Student: The target is an HTH deoR-type domain-containing protein from a Flavobacteriia bacterium.

Target sequence: MYFLDKLNVLTQRLDAKYDVFKSKGRYLNERQKEIKEYLIINQPLKISDIAKRFENININTIKKDLQYMKKEQIIISVGKGKGTIYLIEKEK

Starting minibinder: SLSPLEELDRLGEEKIEEIKEVGKNLSPKEVQFAIKQVRNIVEAVKEAIKEDGISDKEARKIIKKVRRVLRSILEDLEELAAAQQ

Predicted starting complex, target first:
Amino acid sequence: MYFLDKLNVLTQRLDAKYDVFKSKGRYLNERQKEIKEYLIINQPLKISDIAKRFENININTIKKDLQYMKKEQIIISVGKGKGTIYLIEKEK
Amino acid sequence: SLSPLEELDRLGEEKIEEIKEVGKNLSPKEVQFAIKQVRNIVEAVKEAIKEDGISDKEARKIIKKVRRVLRSILEDLEELAAAQQ
Repeated sequence: MYFLDKLNVLTQRLDAKYDVFKSKGRYLNERQKEIKEYLIINQPLKISDIAKRFENININTIKKDLQYMKKEQIIISVGKGKGTIYLIEKEK
Repeated sequence: SLSPLEELDRLGEEKIEEIKEVGKNLSPKEVQFAIKQVRNIVEAVKEAIKEDGISDKEARKIIKKVRRVLRSILEDLEELAAAQQ
């Protein structure tokens, strides 16, 4: 049941997020949009969680993406080092 | 007079109560998923504050941002509830 609950929330969030994506998505490349979508559904996430989902992306690239998204106030981080968690911060 | 950890617990409890109220017209699965997400966020933030020795001043800045995170979850649920009407 837990997987079905996540899938249902994902579907509804994606439907509601298309307009928000257009306004914010012009600041994110396709990889960063995928990271954002994964974080919306599965937050709180650590860097290791994100790296596992995006196995084909170099971890340094993921770190740069997260730094950029934090600067743009799309996400927040809490903690230091490997224990850092990432959360979606809604603007406005 | 509340510590940051206590403030986080109260914030989570407040949002869970709001989610339950908003979710009266939504499926129990949608409500439970949102509640679990709030609980997971609060616990992860508390753990990060404890493990990294984050000062009370910085923890309160973090709580301010976490409040926005939790409000966003509630707002998504409010939009779903409104669409059901």

Tutor: Every structure and binding outcome here is a prediction from models of the two proteins together, not a measurement.

Student: What does I73Y do in the binder's third helix?

Tutor: It underperforms the starting design by a wide margin in silico. I73 only grazes the target's Q43, and with tyrosine the binder has no reliable placement. The bulky ring may not fit the space isoleucine occupies.

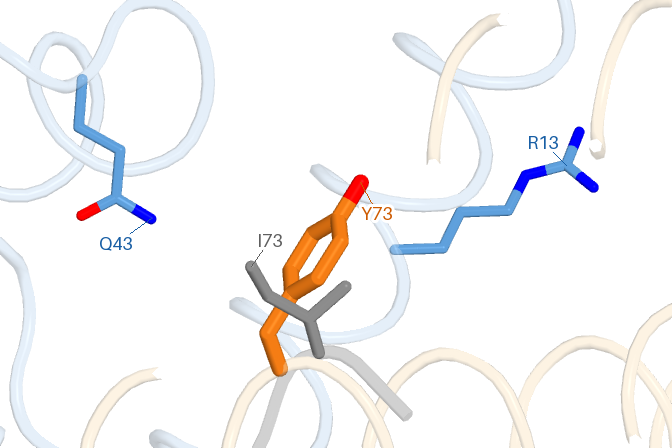
Binder mutation I73Y near target R13 and Q43, with the old side chain gray, the new one orange and target residues blue. These views use one predicted model apiece and draw its polar contacts as dashes; the text follows the consensus of the predictions, so the two can differ.

Student: What about V66A, in the same helix?

Tutor: That gives a large predicted loss. V66 lightly brushes the target's I76 and L87, while the alanine variant yields no dependable complex. Such faint contacts hardly explain the loss, so valine may also support the binder's own fold.

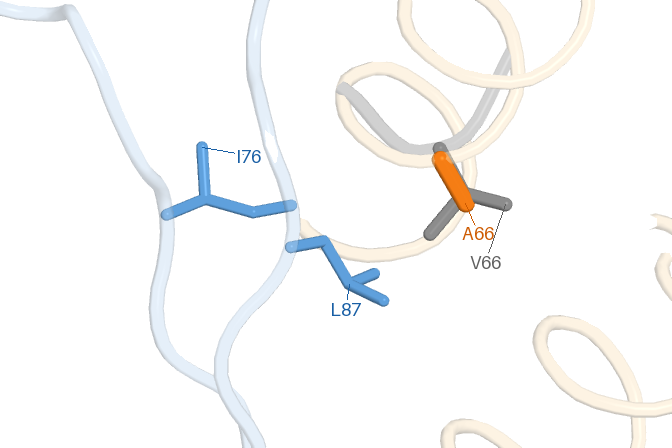
V66A laid onto the earlier design's pose, with target I76 and L87.

Student: And E51D, in helix 2?

Tutor: It outperforms the starting design in silico and becomes the best design so far. The side chain keeps its negative charge and shortens by one carbon. Neither version holds a lasting contact with the target, so the contacts leave this gain unexplained.

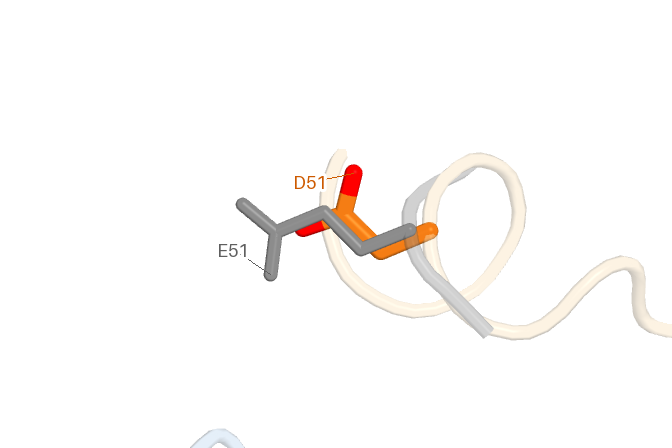
E51D, with no target residue close enough to be drawn.

Student: With D51 in place, how does V45M fare?

Tutor: The predicted loss is large. V45, in helix 2, sits at the edge of contact with V78, I85 and L87, a nonpolar patch on the target's strands. With methionine, the model cannot settle on a binding arrangement. The side chain is still hydrophobic, which suggests that its extra length or different shape is the problem.

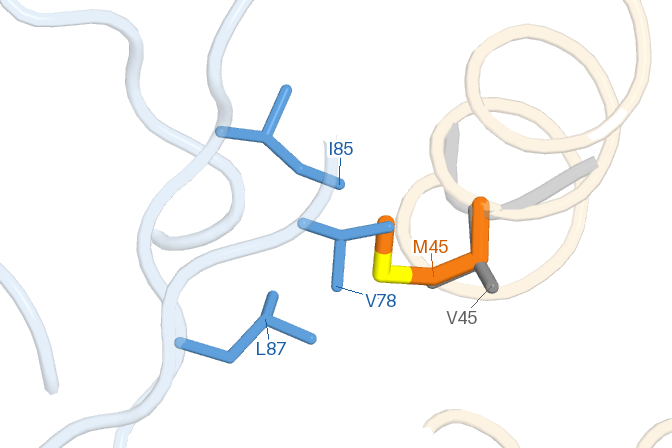
V45M overlaid on the earlier pose, with target V78, I85 and L87.

Student: What happens with N40H?

Tutor: It heavily underperforms the best design so far in silico. The binder's N40, in helix 2, rests against P44 in a target loop. With histidine the binder's position becomes uncertain, perhaps because the larger ring is awkward so close to that proline.

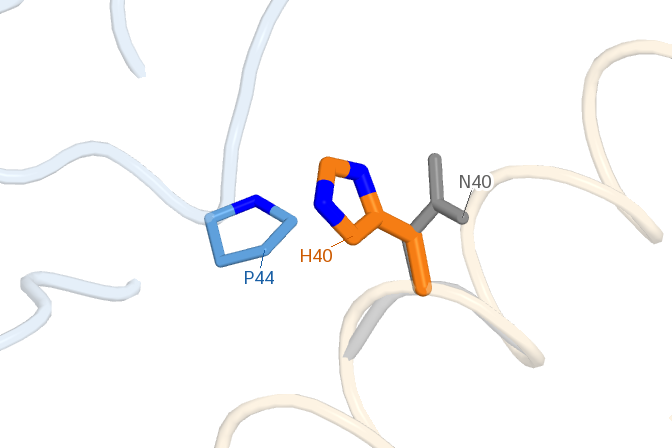
N40H placed on the earlier pose, beside target P44.

Student: How about F33H, earlier in that helix?

Tutor: This one is a predicted gain, and H33 is carried forward. Phenylalanine lies against the target's I41, in a helix, whereas histidine forms a hydrogen bond to that residue's backbone. Histidine keeps a flat ring but adds nitrogens that can pair with an exposed backbone group, which plausibly accounts for the gain.

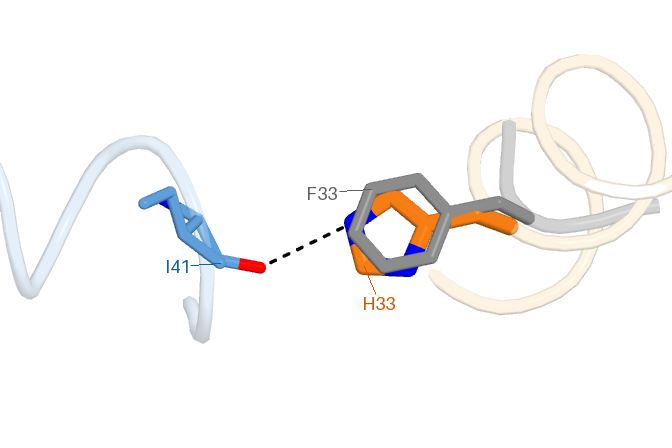
F33H next to target I41.

Student: What does A48V change?

Tutor: It outperforms the best design so far in silico and takes its place. Both alanine and valine at this helix 2 position touch the target's V78. The partner is the same, but two added methyl groups probably cover that hydrophobic strand residue more fully.

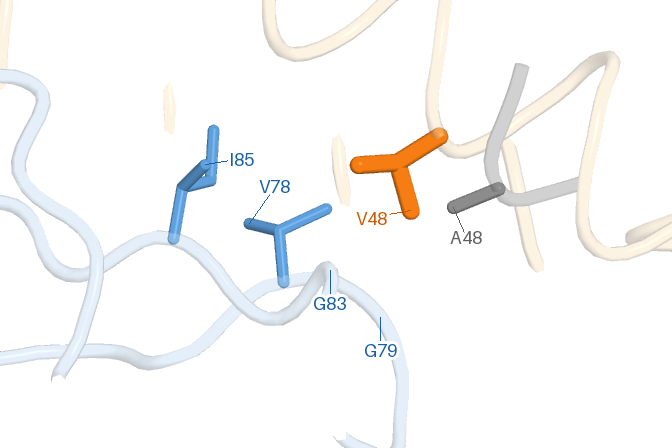
A48V with target V78, G79, G83 and I85.

Student: And I62E, over in helix 3?

Tutor: A large predicted loss follows. I62 also leans on the target's V78, and the glutamate variant has no trustworthy docked position. The likely cause is that a hydrophobic contact gives way to a charge, which is costly to shield from water beside a valine.

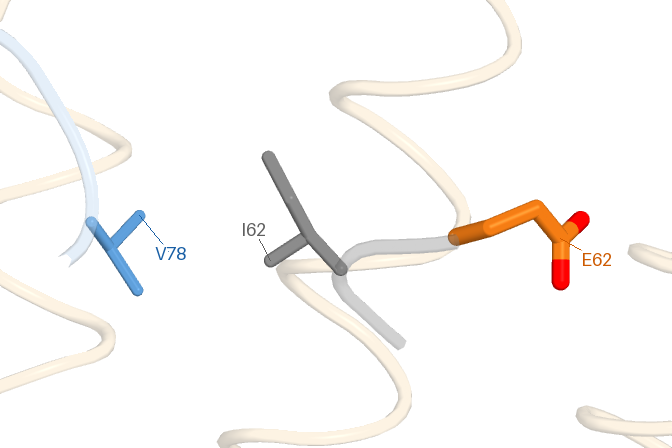
I62E superimposed on the earlier pose, with target V78.

Student: How does A44R do?

Tutor: It underperforms in silico, so alanine stays. The binder's A44, in helix 2, nestles against the target's P44 and I85. Arginine keeps both contacts and reaches the target's K46 too, bringing two positive charges close together. Their repulsion probably outweighs the added contact.

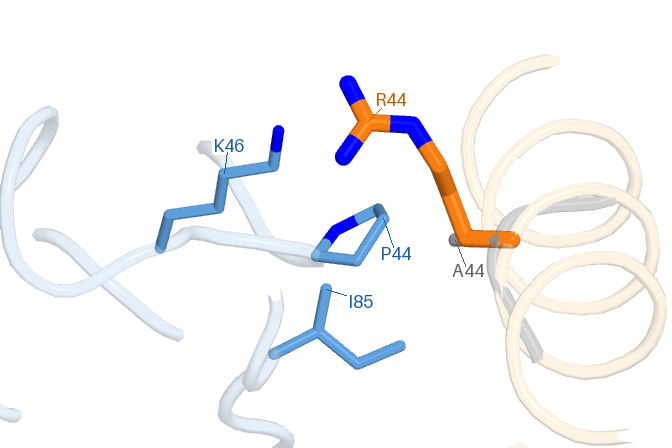
A44R with target P44, K46 and I85.

Student: What about K29I?

Tutor: The prediction is essentially unchanged, and the mutation is not kept. Neither lysine nor isoleucine at this helix 2 position engages the target consistently, which fits the indifference to swapping a charge for a hydrophobic group.

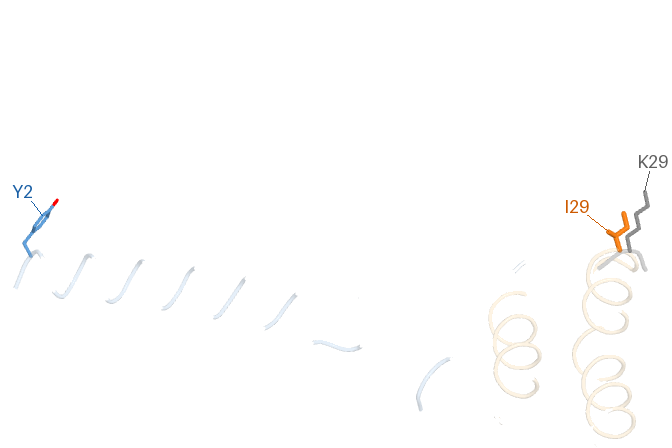
K29I with target Y2.

Student: And E75A, in helix 3?

Tutor: It comes out about level in silico, and E75 stays. Glutamate forms a salt bridge with K92, the target's last residue, while alanine makes no persistent contact. An ion pair with a chain end is often mobile and exposed to water, so this one may contribute little.

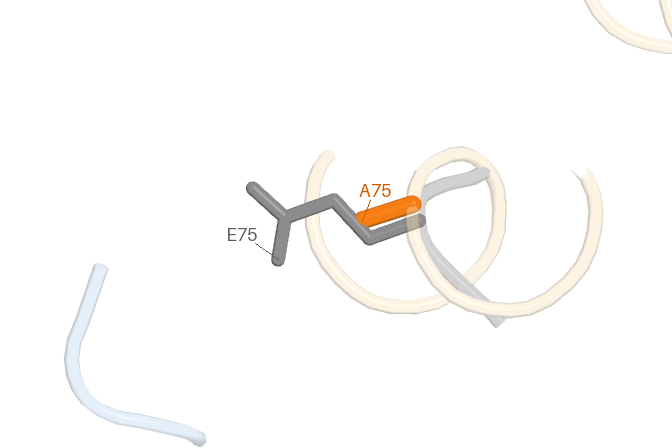
E75A with the old binder laid onto the new pose and no target residue near enough to draw.

Student: Back at binder position 40, what does N40D do?

Tutor: There is no appreciable predicted change, so asparagine remains. Aspartate rests against the target's P44 just as asparagine does. The two are nearly identical in size and shape, which histidine is not, suggesting that fit matters more here than an added negative charge.

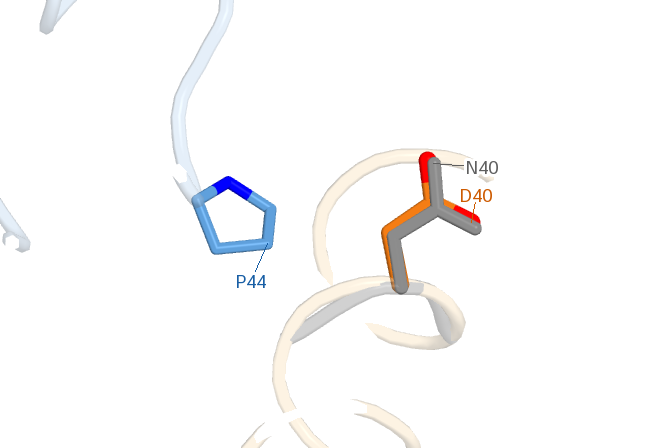
N40D beside target P44.

Student: And N40P?

Tutor: That variant underperforms badly in silico. Proline still touches the target's P44, but the binder's H33 loses its hydrogen bond to the target's I41 backbone, and the binder's own I41 loses contact with P44. Proline lacks the backbone NH that a helix relies on, so it may distort helix 2 and shift those neighbours.

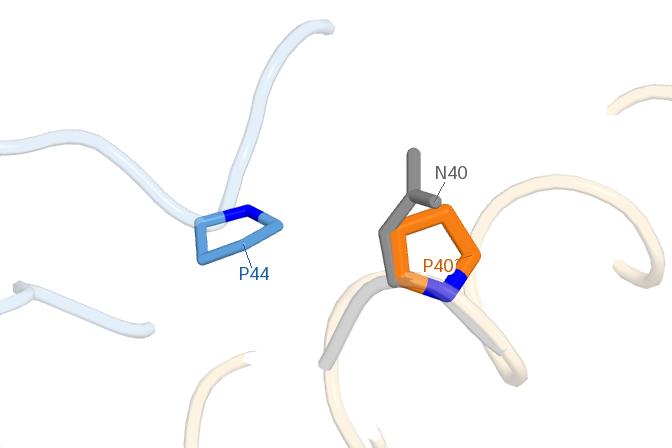
N40P beside target P44.

Student: How does D76S turn out?

Tutor: It brings a predicted gain and becomes the best design so far. The binder's D76, in helix 3, forms a salt bridge with the target's K90, whereas serine hydrogen-bonds to the adjacent E91. The binder's S72 also loses its contact with K90. The target's tail mixes positive and negative residues, and a neutral hydroxyl may suit it better than an aspartate that E91 could repel.

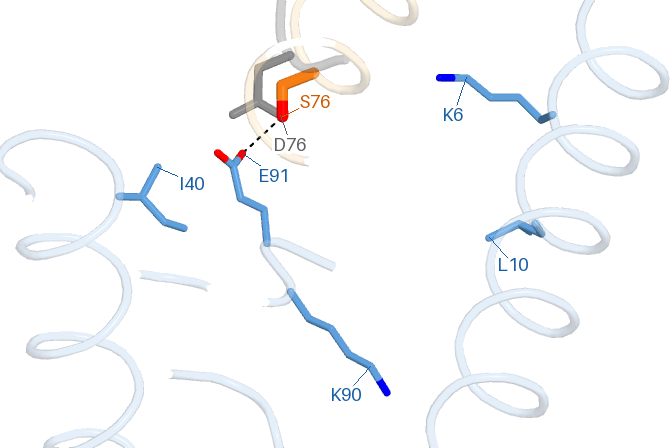
D76S with target K6, L10, I40, K90 and E91.

Student: What is the result for V69R?

Tutor: The result is a large predicted loss. V69, in helix 3, sits against the target's I76 and L87, and with arginine no convincing complex emerges. A long, charged side chain is probably a poor substitute for a compact hydrophobic one against these two nonpolar strand residues.

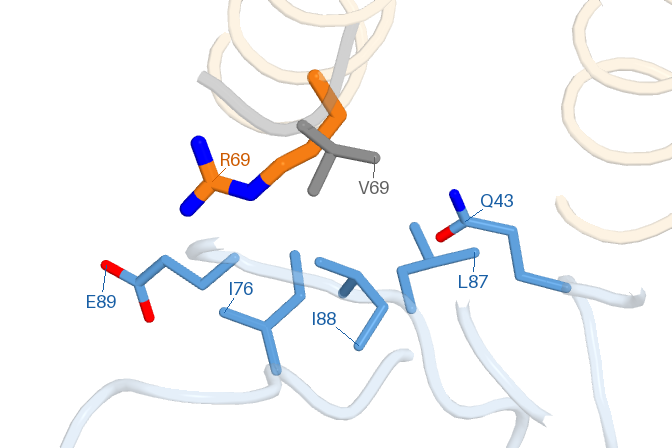
V69R with target Q43, I76, L87, I88 and E89.

Student: And K65R, one helical turn away?

Tutor: It roughly ties with the best design so far in silico and is not adopted. Lysine lies along the target's I76, and arginine keeps that contact while adding a salt bridge to the target's E89. The binder's R68 already pairs with E89, so a second positive partner may add little.

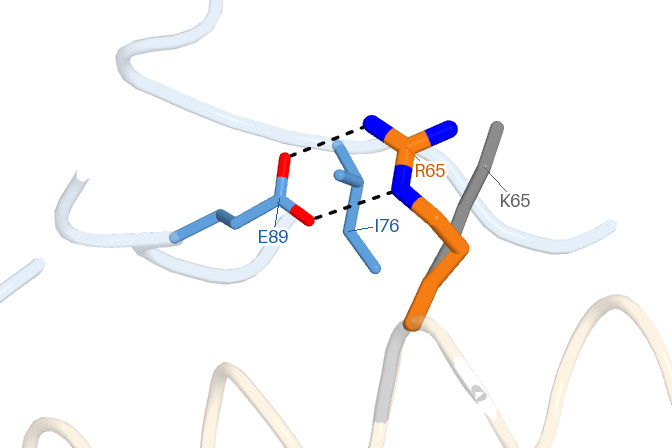
K65R with target I76 and E89, the old binder laid onto the new pose.

Student: Which design is best overall?

Tutor: The one carrying F33H+A48V+E51D+D76S. It far outperforms the starting design in silico, and its interface is modelled with confidence.

Final sequence: SLSPLEELDRLGEEKIEEIKEVGKNLSPKEVQHAIKQVRNIVEAVKEVIKDDGISDKEARKIIKKVRRVLRSILESLEELAAAQQ

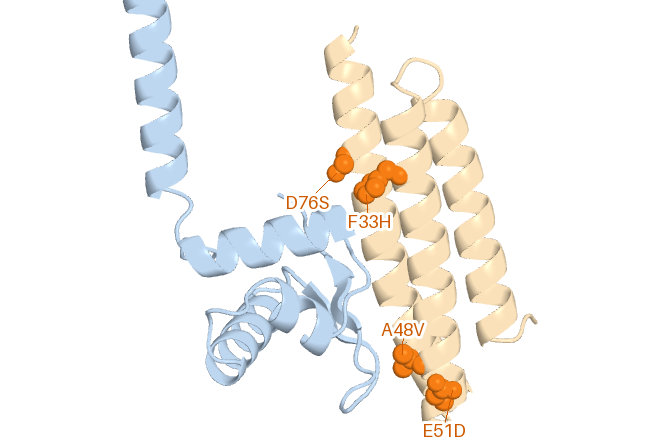
The whole final complex, with the target pale blue, the binder pale orange and the side chains that differ from the start as orange spheres.

Student: So what does this target want from a binder?

Tutor: The predictions favor a close hydrophobic fit against the target's strands. Binder V48 and I62 cover the target's V78, while binder V69 meets the target's I76 and L87, with K65 also along I76. Valine is favored over alanine at binder positions 48 and 66, and over methionine at 45, and isoleucine over tyrosine at 73.

The target's P44 is cradled by binder N40, I41 and A44, with that I41 also reaching the target's Q43 and L87. Here the predictions favor a compact asparagine or aspartate at binder position 40 and alanine over arginine at 44.

Around these contacts, they favor hydrogen bonds. Binder H33 bonds to the backbone of target I41, Q37 to that of target I40 and I41, and D52 to that of target K80, while the binder's small, neutral S76 pairs with target E91. Binder R68 and E79 form salt bridges with the target's E89 and K92, though gaining or losing an ion pair with this tail does not reliably track predicted binding.

The changes to avoid, by these predictions, are charges at binder positions 62 and 69, a positive side chain near the target's K46, extra bulk at binder positions 40, 45 and 73, and proline at position 40 within helix 2.